# Tuning a helical minibinder against a DUF3168 protein

The target was a DUF3168 domain-containing protein from Eubacteriales, possibly a single domain of it: MYNDILDAVVGRLRELFGDEYGICTEPAEQGTNGPCFFVQLQESTEKPMIGPRYFRKTEILIRYQPEETPGIVREMNRAAEVLMNGMESVTLADGSRLRGTGRSALPDLERRQLIFRVSYNLFVIKTRQEETTMETIEIEKGMVK

The starting design was a 63-residue minibinder: SLGARLAQLRENMAIIRDHIANFLKLDESEIYARQLETDRAFLREEQRVYAEVLAAYERSGGN

Structure prediction before any mutation:
Amino acid sequence: MYNDILDAVVGRLRELFGDEYGICTEPAEQGTNGPCFFVQLQESTEKPMIGPRYFRKTEILIRYQPEETPGIVREMNRAAEVLMNGMESVTLADGSRLRGTGRSALPDLERRQLIFRVSYNLFVIKTRQEETTMETIEIEKGMVK
Amino acid sequence: SLGARLAQLRENMAIIRDHIANFLKLDESEIYARQLETDRAFLREEQRVYAEVLAAYERSGGN
Repeated sequence: MYNDILDAVVGRLRELFGDEYGICTEPAEQGTNGPCFFVQLQESTEKPMIGPRYFRKTEILIRYQPEETPGIVREMNRAAEVLMNGMESVTLADGSRLRGTGRSALPDLERRQLIFRVSYNLFVIKTRQEETTMETIEIEKGMVK
Repeated sequence: SLGARLAQLRENMAIIRDHIANFLKLDESEIYARQLETDRAFLREEQRVYAEVLAAYERSGGN
């Protein structure tokens, strides 16, 4: 689920910006010499509903590091508008779409990064499957277990 | 209490209804159809339990 959302965000970034932009999702991944996005799960919380049902909020953090350029402020503003509009929805691997909420764009000129946040919230059902059959059979038969 | 449980159920239904409304704001319900189906199923279950608890609350005289 979290990785499905992460993959959907990465896919959407590729749609919006194209292959010239690097996209990194692991700390050990090397950014490119060109412009790069760093994408991570920032926070997730759950509210219980009836039975095994939960409302899950999932916040994604996107840090955009532009290519070194004299117009870095304008480039960050351009990227902020693209993200603010384009991350309104993402498409999961199964073709379903999630609507982004709580979008914010914050330029950080000191670090030369644009910080973008968005939440994709959904309802989940938690199901649990246990392998108790082997233990029960062994107990019932005694020696065999 | 039953009154506290009713309040929790009403809050949950409001959360679900708000989430549904966000999918429908731009007349884009077809592109969110799978998520709307899930949301509506959640709302139905919350409503079912609310009706049961409300009936119990009324039988108890509002306690």

The site lay mostly on the target's strands, where the hydrophobic Met49, Ile50, Phe55 and Phe123 were joined by the positively charged Lys47, Arg53, Arg97 and Arg99. The binder met it with two helices and their connecting loop. Every structure here, and every gain, loss or lack of change, was computed rather than measured.

## Trial 1: Glu46→Tyr

Glu46→Tyr was predicted to be damaging relative to the starting design, the first running best. In the binder's second helix, the glutamate had rested against target Met49 and Ile50 and hydrogen-bonded to the Ile50 backbone. The variant could not be placed reliably, so the tyrosine's contacts were unknown.

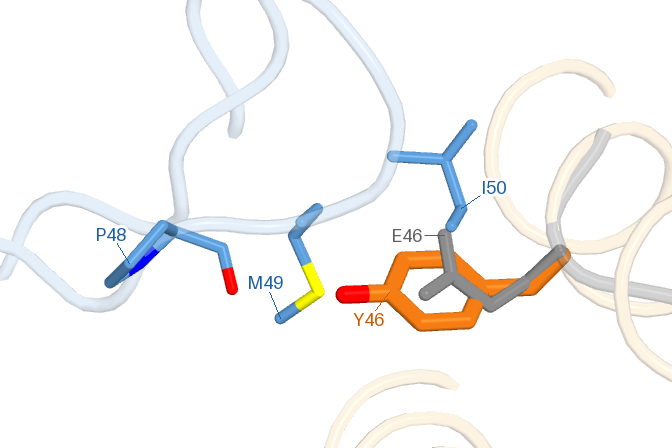
Glu46→Tyr laid onto the earlier pose, with the old side chain gray, the new one orange and target Pro48, Met49 and Ile50 blue. Only one of the repeated predictions is pictured each time, with dashes for its possible hydrogen bonds; the text follows the consensus of the predictions, so the two can differ.

## Trial 2: Asn12→Gln + Glu46→Lys

Asn12→Gln + Glu46→Lys came out far behind in the prediction. Asn12, in the binder's first helix, had hydrogen-bonded to target Lys47 and touched Met49. No dependable pose emerged. A lysine may have been unwelcome on this positive surface, but neither substitution was tested alone.

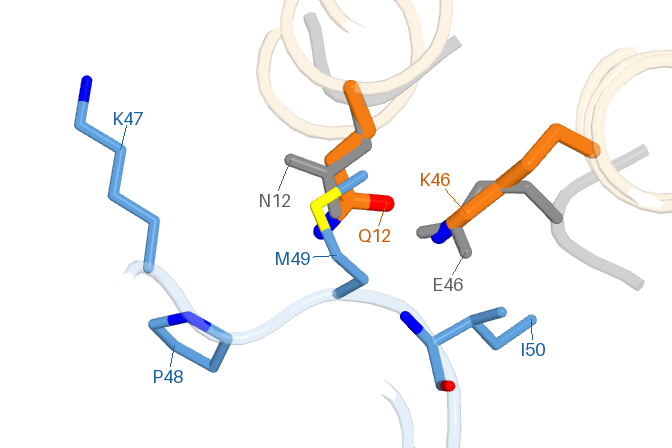
Asn12→Gln + Glu46→Lys beside target Lys47, Pro48, Met49 and Ile50.

## Trial 3: Arg34→Ser

Arg34→Ser was predicted to be tolerated. This second-helix arginine had formed a salt bridge and a backbone hydrogen bond with target Asp94 while leaning on Ser96. Serine merely grazed Ser96, suggesting that those bonds had added little, as is common for polar contacts that compete with water.

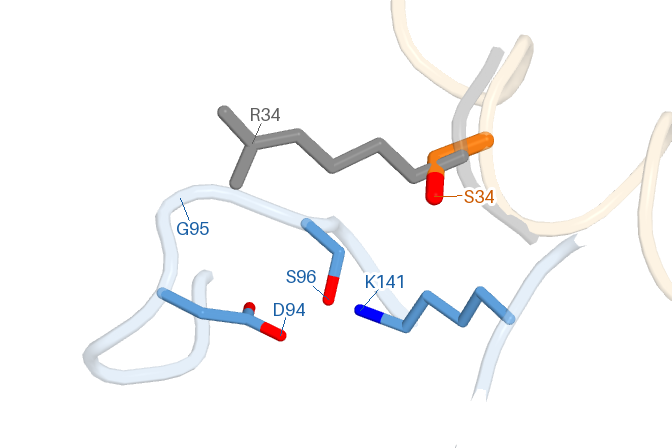
Arg34→Ser near target Asp94, Gly95 and Ser96.

## Trial 4: Glu46→Trp

Glu46→Trp was expected to hurt badly. The bulky indole may have fitted poorly where glutamate had met target Met49 and Ile50, although there was no trustworthy pose in which to check this.

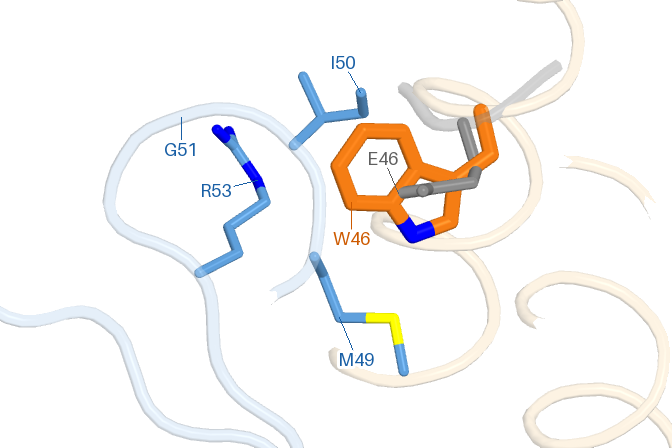
Glu46→Trp laid onto the earlier pose, with target Met49, Ile50, Gly51 and Arg53.

## Trial 5: Asn22→Gln

Asn22→Gln left the prediction about level. From the first helix, Asn22 had hydrogen-bonded to target Arg99 through its own backbone, whereas the longer glutamine only brushed target Arg99 and Thr101. That bond appeared dispensable.

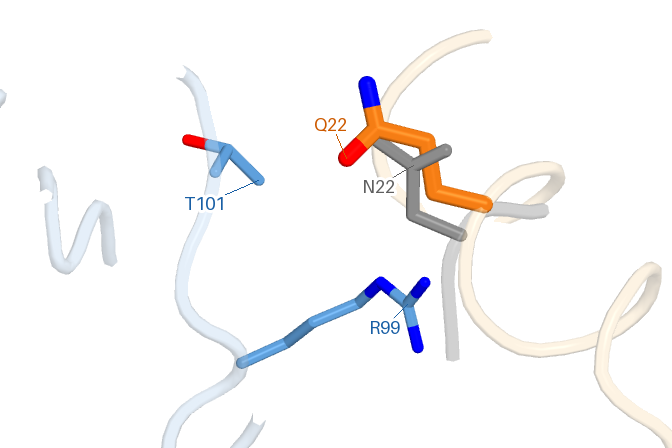
Asn22→Gln with target Arg99 and Thr101.

## Trial 6: Arg34→Lys

Arg34→Lys was computed to be neutral. Lysine kept the hydrogen bond to the backbone of target Asp94 and the contact with Ser96, but lost the salt bridge. Like serine, it suggested that little depended on that ion pair.

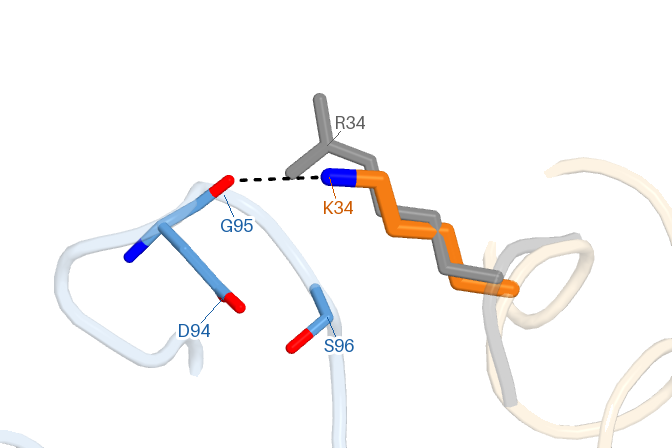
Arg34→Lys beside target Asp94, Gly95 and Ser96.

## Trial 7: His19→Phe + Gln35→Arg

His19→Phe + Gln35→Arg made no appreciable predicted difference. In the first helix, phenylalanine preserved histidine's ring contacts with target Phe55 and Phe123 but gave up Asn121, including a backbone hydrogen bond. In the second, residue 35 traded contact with target Leu98 for a hydrogen bond to the Arg97 backbone. The pose shifted, and gains and losses elsewhere may have cancelled out.

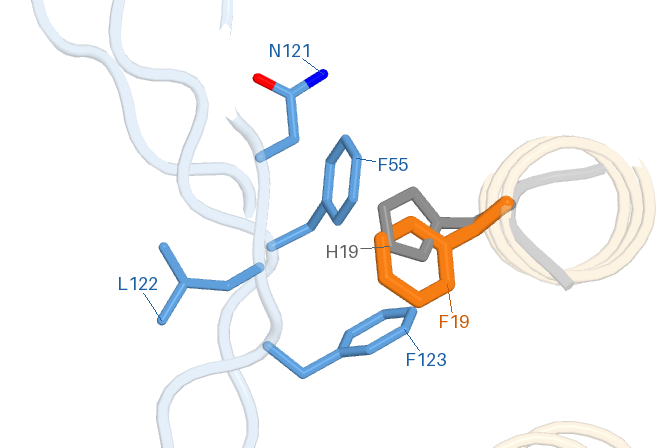
His19→Phe among target Phe55, Asn121 and Phe123.

## Trial 8: Asn22→Tyr + Arg34→Lys

Asn22→Tyr + Arg34→Lys was predicted to be tolerated. Tyrosine lay against target Arg99 and Thr101 in place of the backbone hydrogen bond, while lysine retained only the contact with target Ser96. Aromatic rings often pair well with arginine, but this combination showed no net benefit.

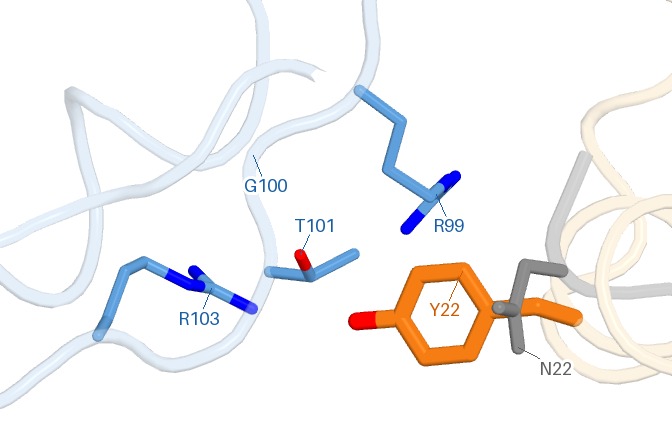
Asn22→Tyr near target Arg99, Thr101 and Arg103.

## Trial 9: Ile16→Ala

Ile16→Ala was predicted to weaken binding. This first-helix isoleucine had nestled against target Met49 and Phe123. The variant's placement was uncertain, but alanine's lone methyl group was probably too small to cover that hydrophobic patch.

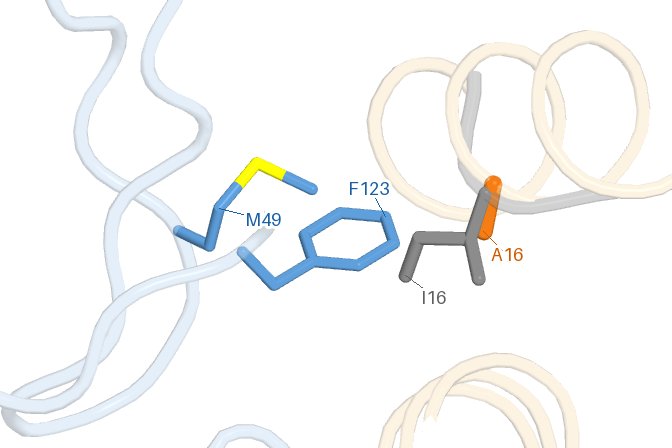
Ile16→Ala with target Met49 and Phe123.

## Trial 10: Tyr32→Asp + Glu46→Tyr

Tyr32→Asp + Glu46→Tyr came out about even in the prediction. In the binder's loop, Tyr32 had touched target Ser89, Arg97, Leu98 and Arg99; aspartate found no lasting partner. In a shifted pose, Tyr46 reproduced glutamate's contacts with target Met49 and Ile50, hydrogen bond included. Since Glu46→Tyr alone had been unfavorable, its cost seemed to depend on how the binder sat.

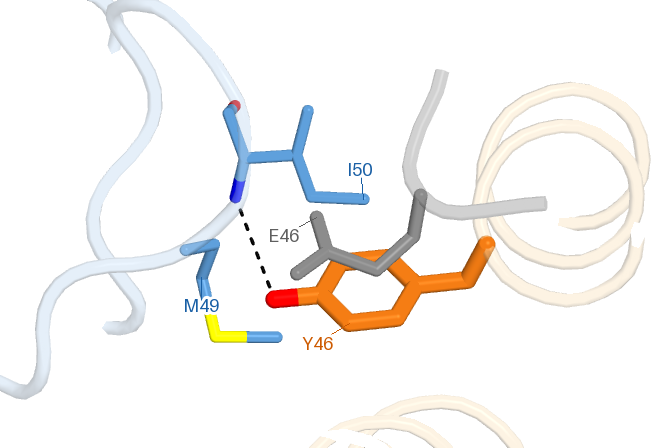
Glu46→Tyr beside target Met49 and Ile50.

## Trial 11: Asp27→Ser

Asp27→Ser came out far ahead in the prediction and became the running best. Neither residue at this loop position touched the target consistently, so direct contacts did not explain the gain.

The pose shifted, however. Binder Asn22, Lys25 and Leu26 picked up target Thr101, Arg99 and Glu88, respectively. Binder Leu9 left target Ile50, binder Phe23 left target Arg99, and binder His19 lost its hydrogen bond to target Asn121. Serine may have changed the loop's preferred shape and so reseated the binder.

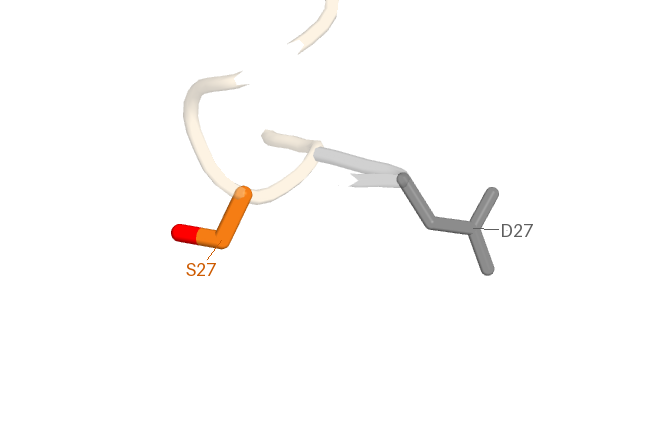
Asp27→Ser, with the old binder laid onto the new pose and no target residue close enough to draw.

## Trial 12: Ile31→Thr

Ile31→Thr was computed to be favorable and joined Ser27 in the running best. This loop isoleucine had touched target Arg97 at the start but no longer did so steadily, and threonine had no regular partner either. Binder His19 gained contact with target Asn121. A smaller, more polar residue may have suited a position now outside the interface.

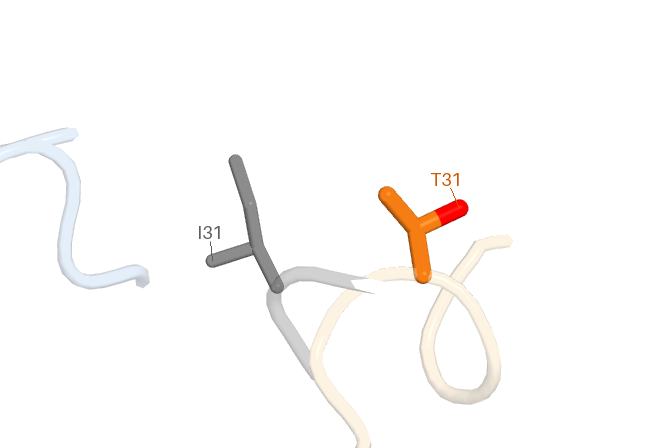
Ile31→Thr, with the old binder laid onto the new pose and no target residue within drawing range.

## Trial 13: Glu28→Asp + Asp39→Tyr

Glu28→Asp + Asp39→Tyr was predicted to be advantageous, and both substitutions were carried forward. The shorter loop acid kept its salt bridge to target Arg97. In the second helix, tyrosine replaced aspartate against target Phe123, plausibly a better match for a nonpolar ring. Binder Glu46 regained its hydrogen bond to the target's Ile50 backbone, while binder His19 and Leu26 lost target Asn121 and Ser89, respectively. Neither substitution could be credited alone.

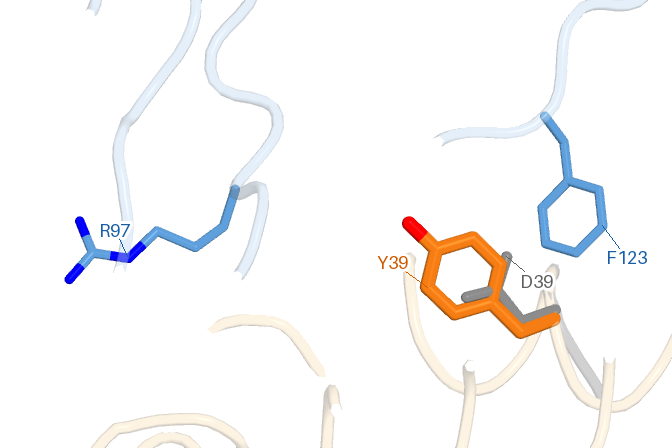
Asp39→Tyr with target Arg97 and Phe123.

## Trial 14: Tyr32→Glu + Glu46→Gln

Tyr32→Glu + Glu46→Gln was computed to be strongly unfavorable. Binder residue 32 still touched target Arg97. Glutamine stayed against target Ile50 but lacked glutamate's backbone hydrogen bond there and its salt bridge to target Arg53. Binder Ile16 also lost target Met49. These losses may have contributed, though the two substitutions' effects could not be separated.

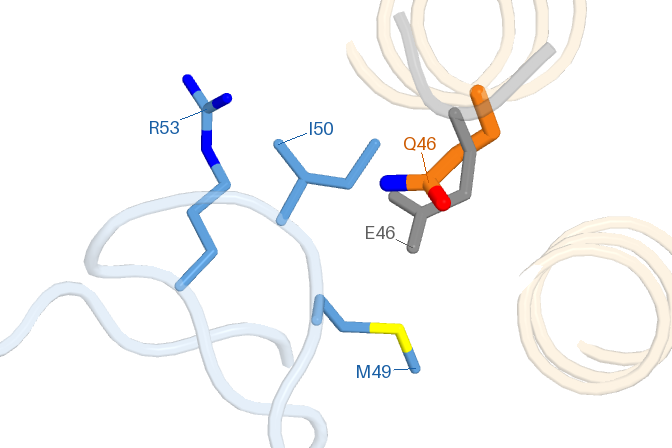
Glu46→Gln beside target Met49, Ile50 and Arg53.

## Trial 15: Leu26→Ile

Leu26→Ile was expected neither to help nor to hurt. This loop residue kept target Arg99 and exchanged Glu88 for Ser89 and Arg97. The new packing may have offset the loss of binder Asp28's salt bridge and binder Glu46's hydrogen bond.

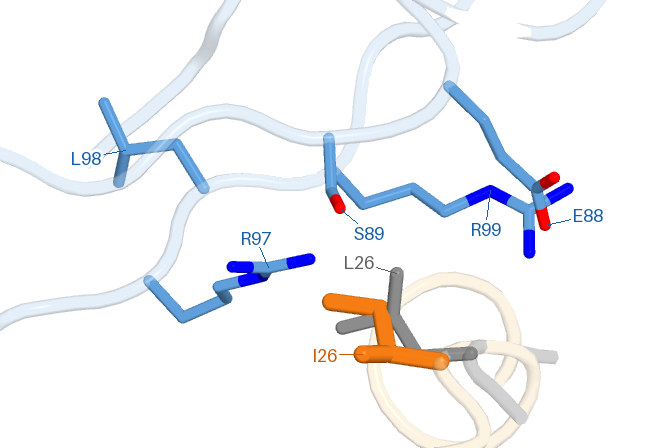
Leu26→Ile among target Glu88, Ser89, Arg97 and Arg99.

## Trial 16: Leu26→Val

Leu26→Val was predicted to be tolerated. Valine retained target Glu88 and Arg99, added Ser89 and hydrogen-bonded through its backbone to Arg97. Binder Phe23 and Asp28 lost their hold on that arginine, suggesting that the loop had several comparable ways to engage it.

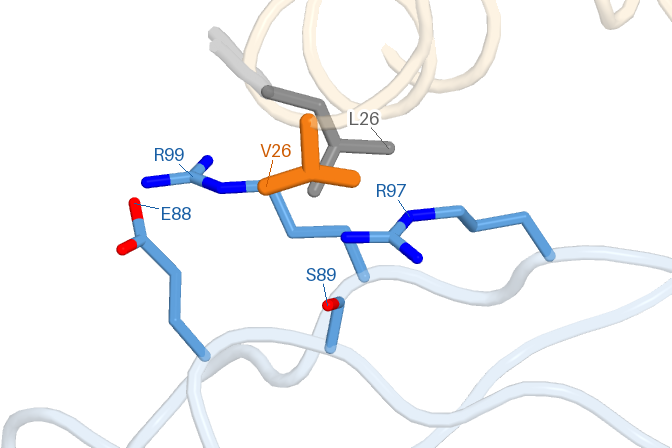
Leu26→Val with target Glu88, Ser89, Arg97 and Arg99.

## Trial 17: Glu46→His

Glu46→His came out level with the running best in the prediction. Histidine lay against target Met49 and Ile50 without glutamate's hydrogen bond or salt bridge, so neither bond appeared essential. Added packing from binder Phe42 and Glu45 on that patch may have compensated, although binder Ile15, His19 and Val49 gave up some of theirs.

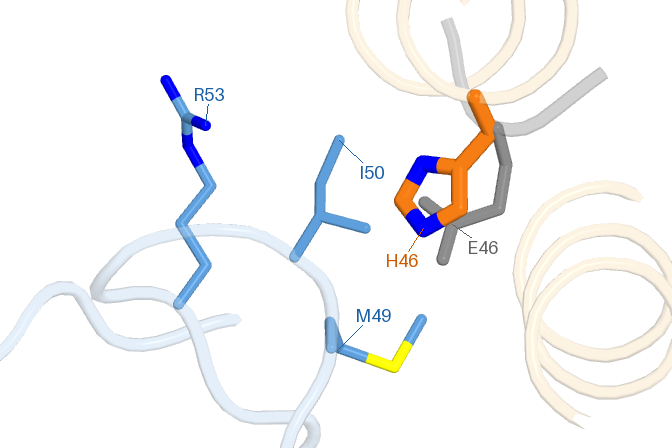
Glu46→His near target Met49, Ile50 and Arg53.

## Trial 18: Glu11→Gln

Glu11→Gln was computed to be neutral. In the first helix, glutamine stayed against target Lys47 but could not form glutamate's salt bridge. Binder Gln8 gained a hydrogen bond to the same lysine, perhaps making up the difference.

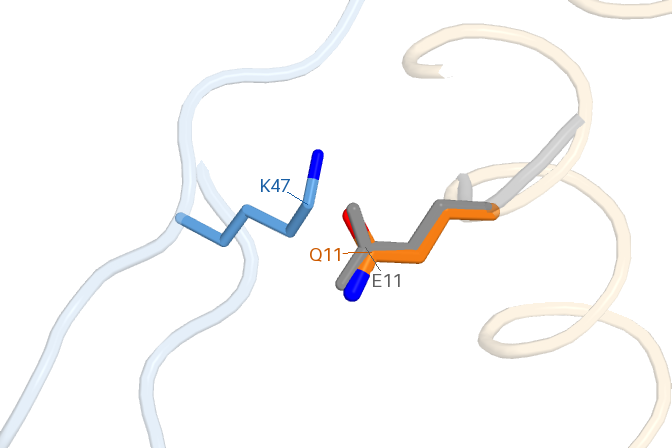
Glu11→Gln beside target Lys47.

## The final design

The overall best carried Asp27→Ser + Glu28→Asp + Ile31→Thr + Asp39→Tyr. It came out far ahead of the start in the prediction, with a confidently modelled interface.

Its sequence was: SLGARLAQLRENMAIIRDHIANFLKLSDSETYARQLETYRAFLREEQRVYAEVLAAYERSGGN

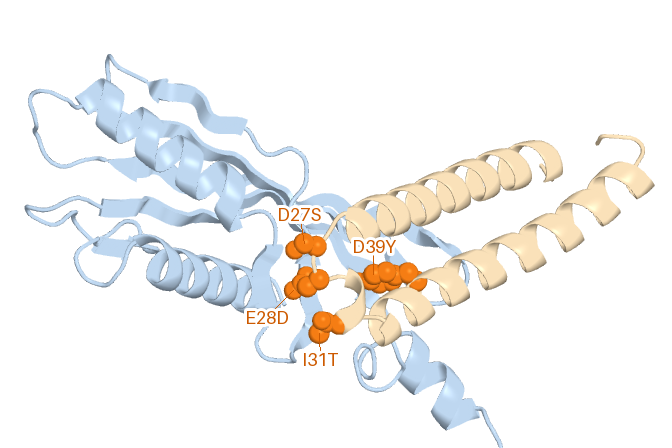
The final complex, with the target pale blue, the binder pale orange and the side chains that differ from the start as orange spheres.

## What this target wants from a binder

The predictions favored hydrophobic cover for target Met49, Ile50, Phe55 and Phe123. The binder supplied it with aliphatic Ile15, Ile16 and Val49 and with rings at 19, 39 and 42; of these, Ile16 had the most direct support. Around that core, binder Glu11 and Asn12 met target Lys47, binder Asp28 met target Arg97, and binder Glu45 and Glu46 met target Arg53. Individual salt bridges were often expendable.

In the binder's loop, the predictions favored small, uncharged polar residues at 27 and 31, apparently through indirect effects, and accepted leucine, isoleucine or valine at 26. Binder positions 22 and 34 were permissive in the starting design.

The predictions argued against trimming Ile16 to alanine and for caution at binder position 46. Glutamate was the safest choice there, and histidine was tolerated in the final background. Tyrosine or tryptophan alone fell behind in the starting design, and lysine and glutamine appeared only in pairs that were predicted to hurt badly.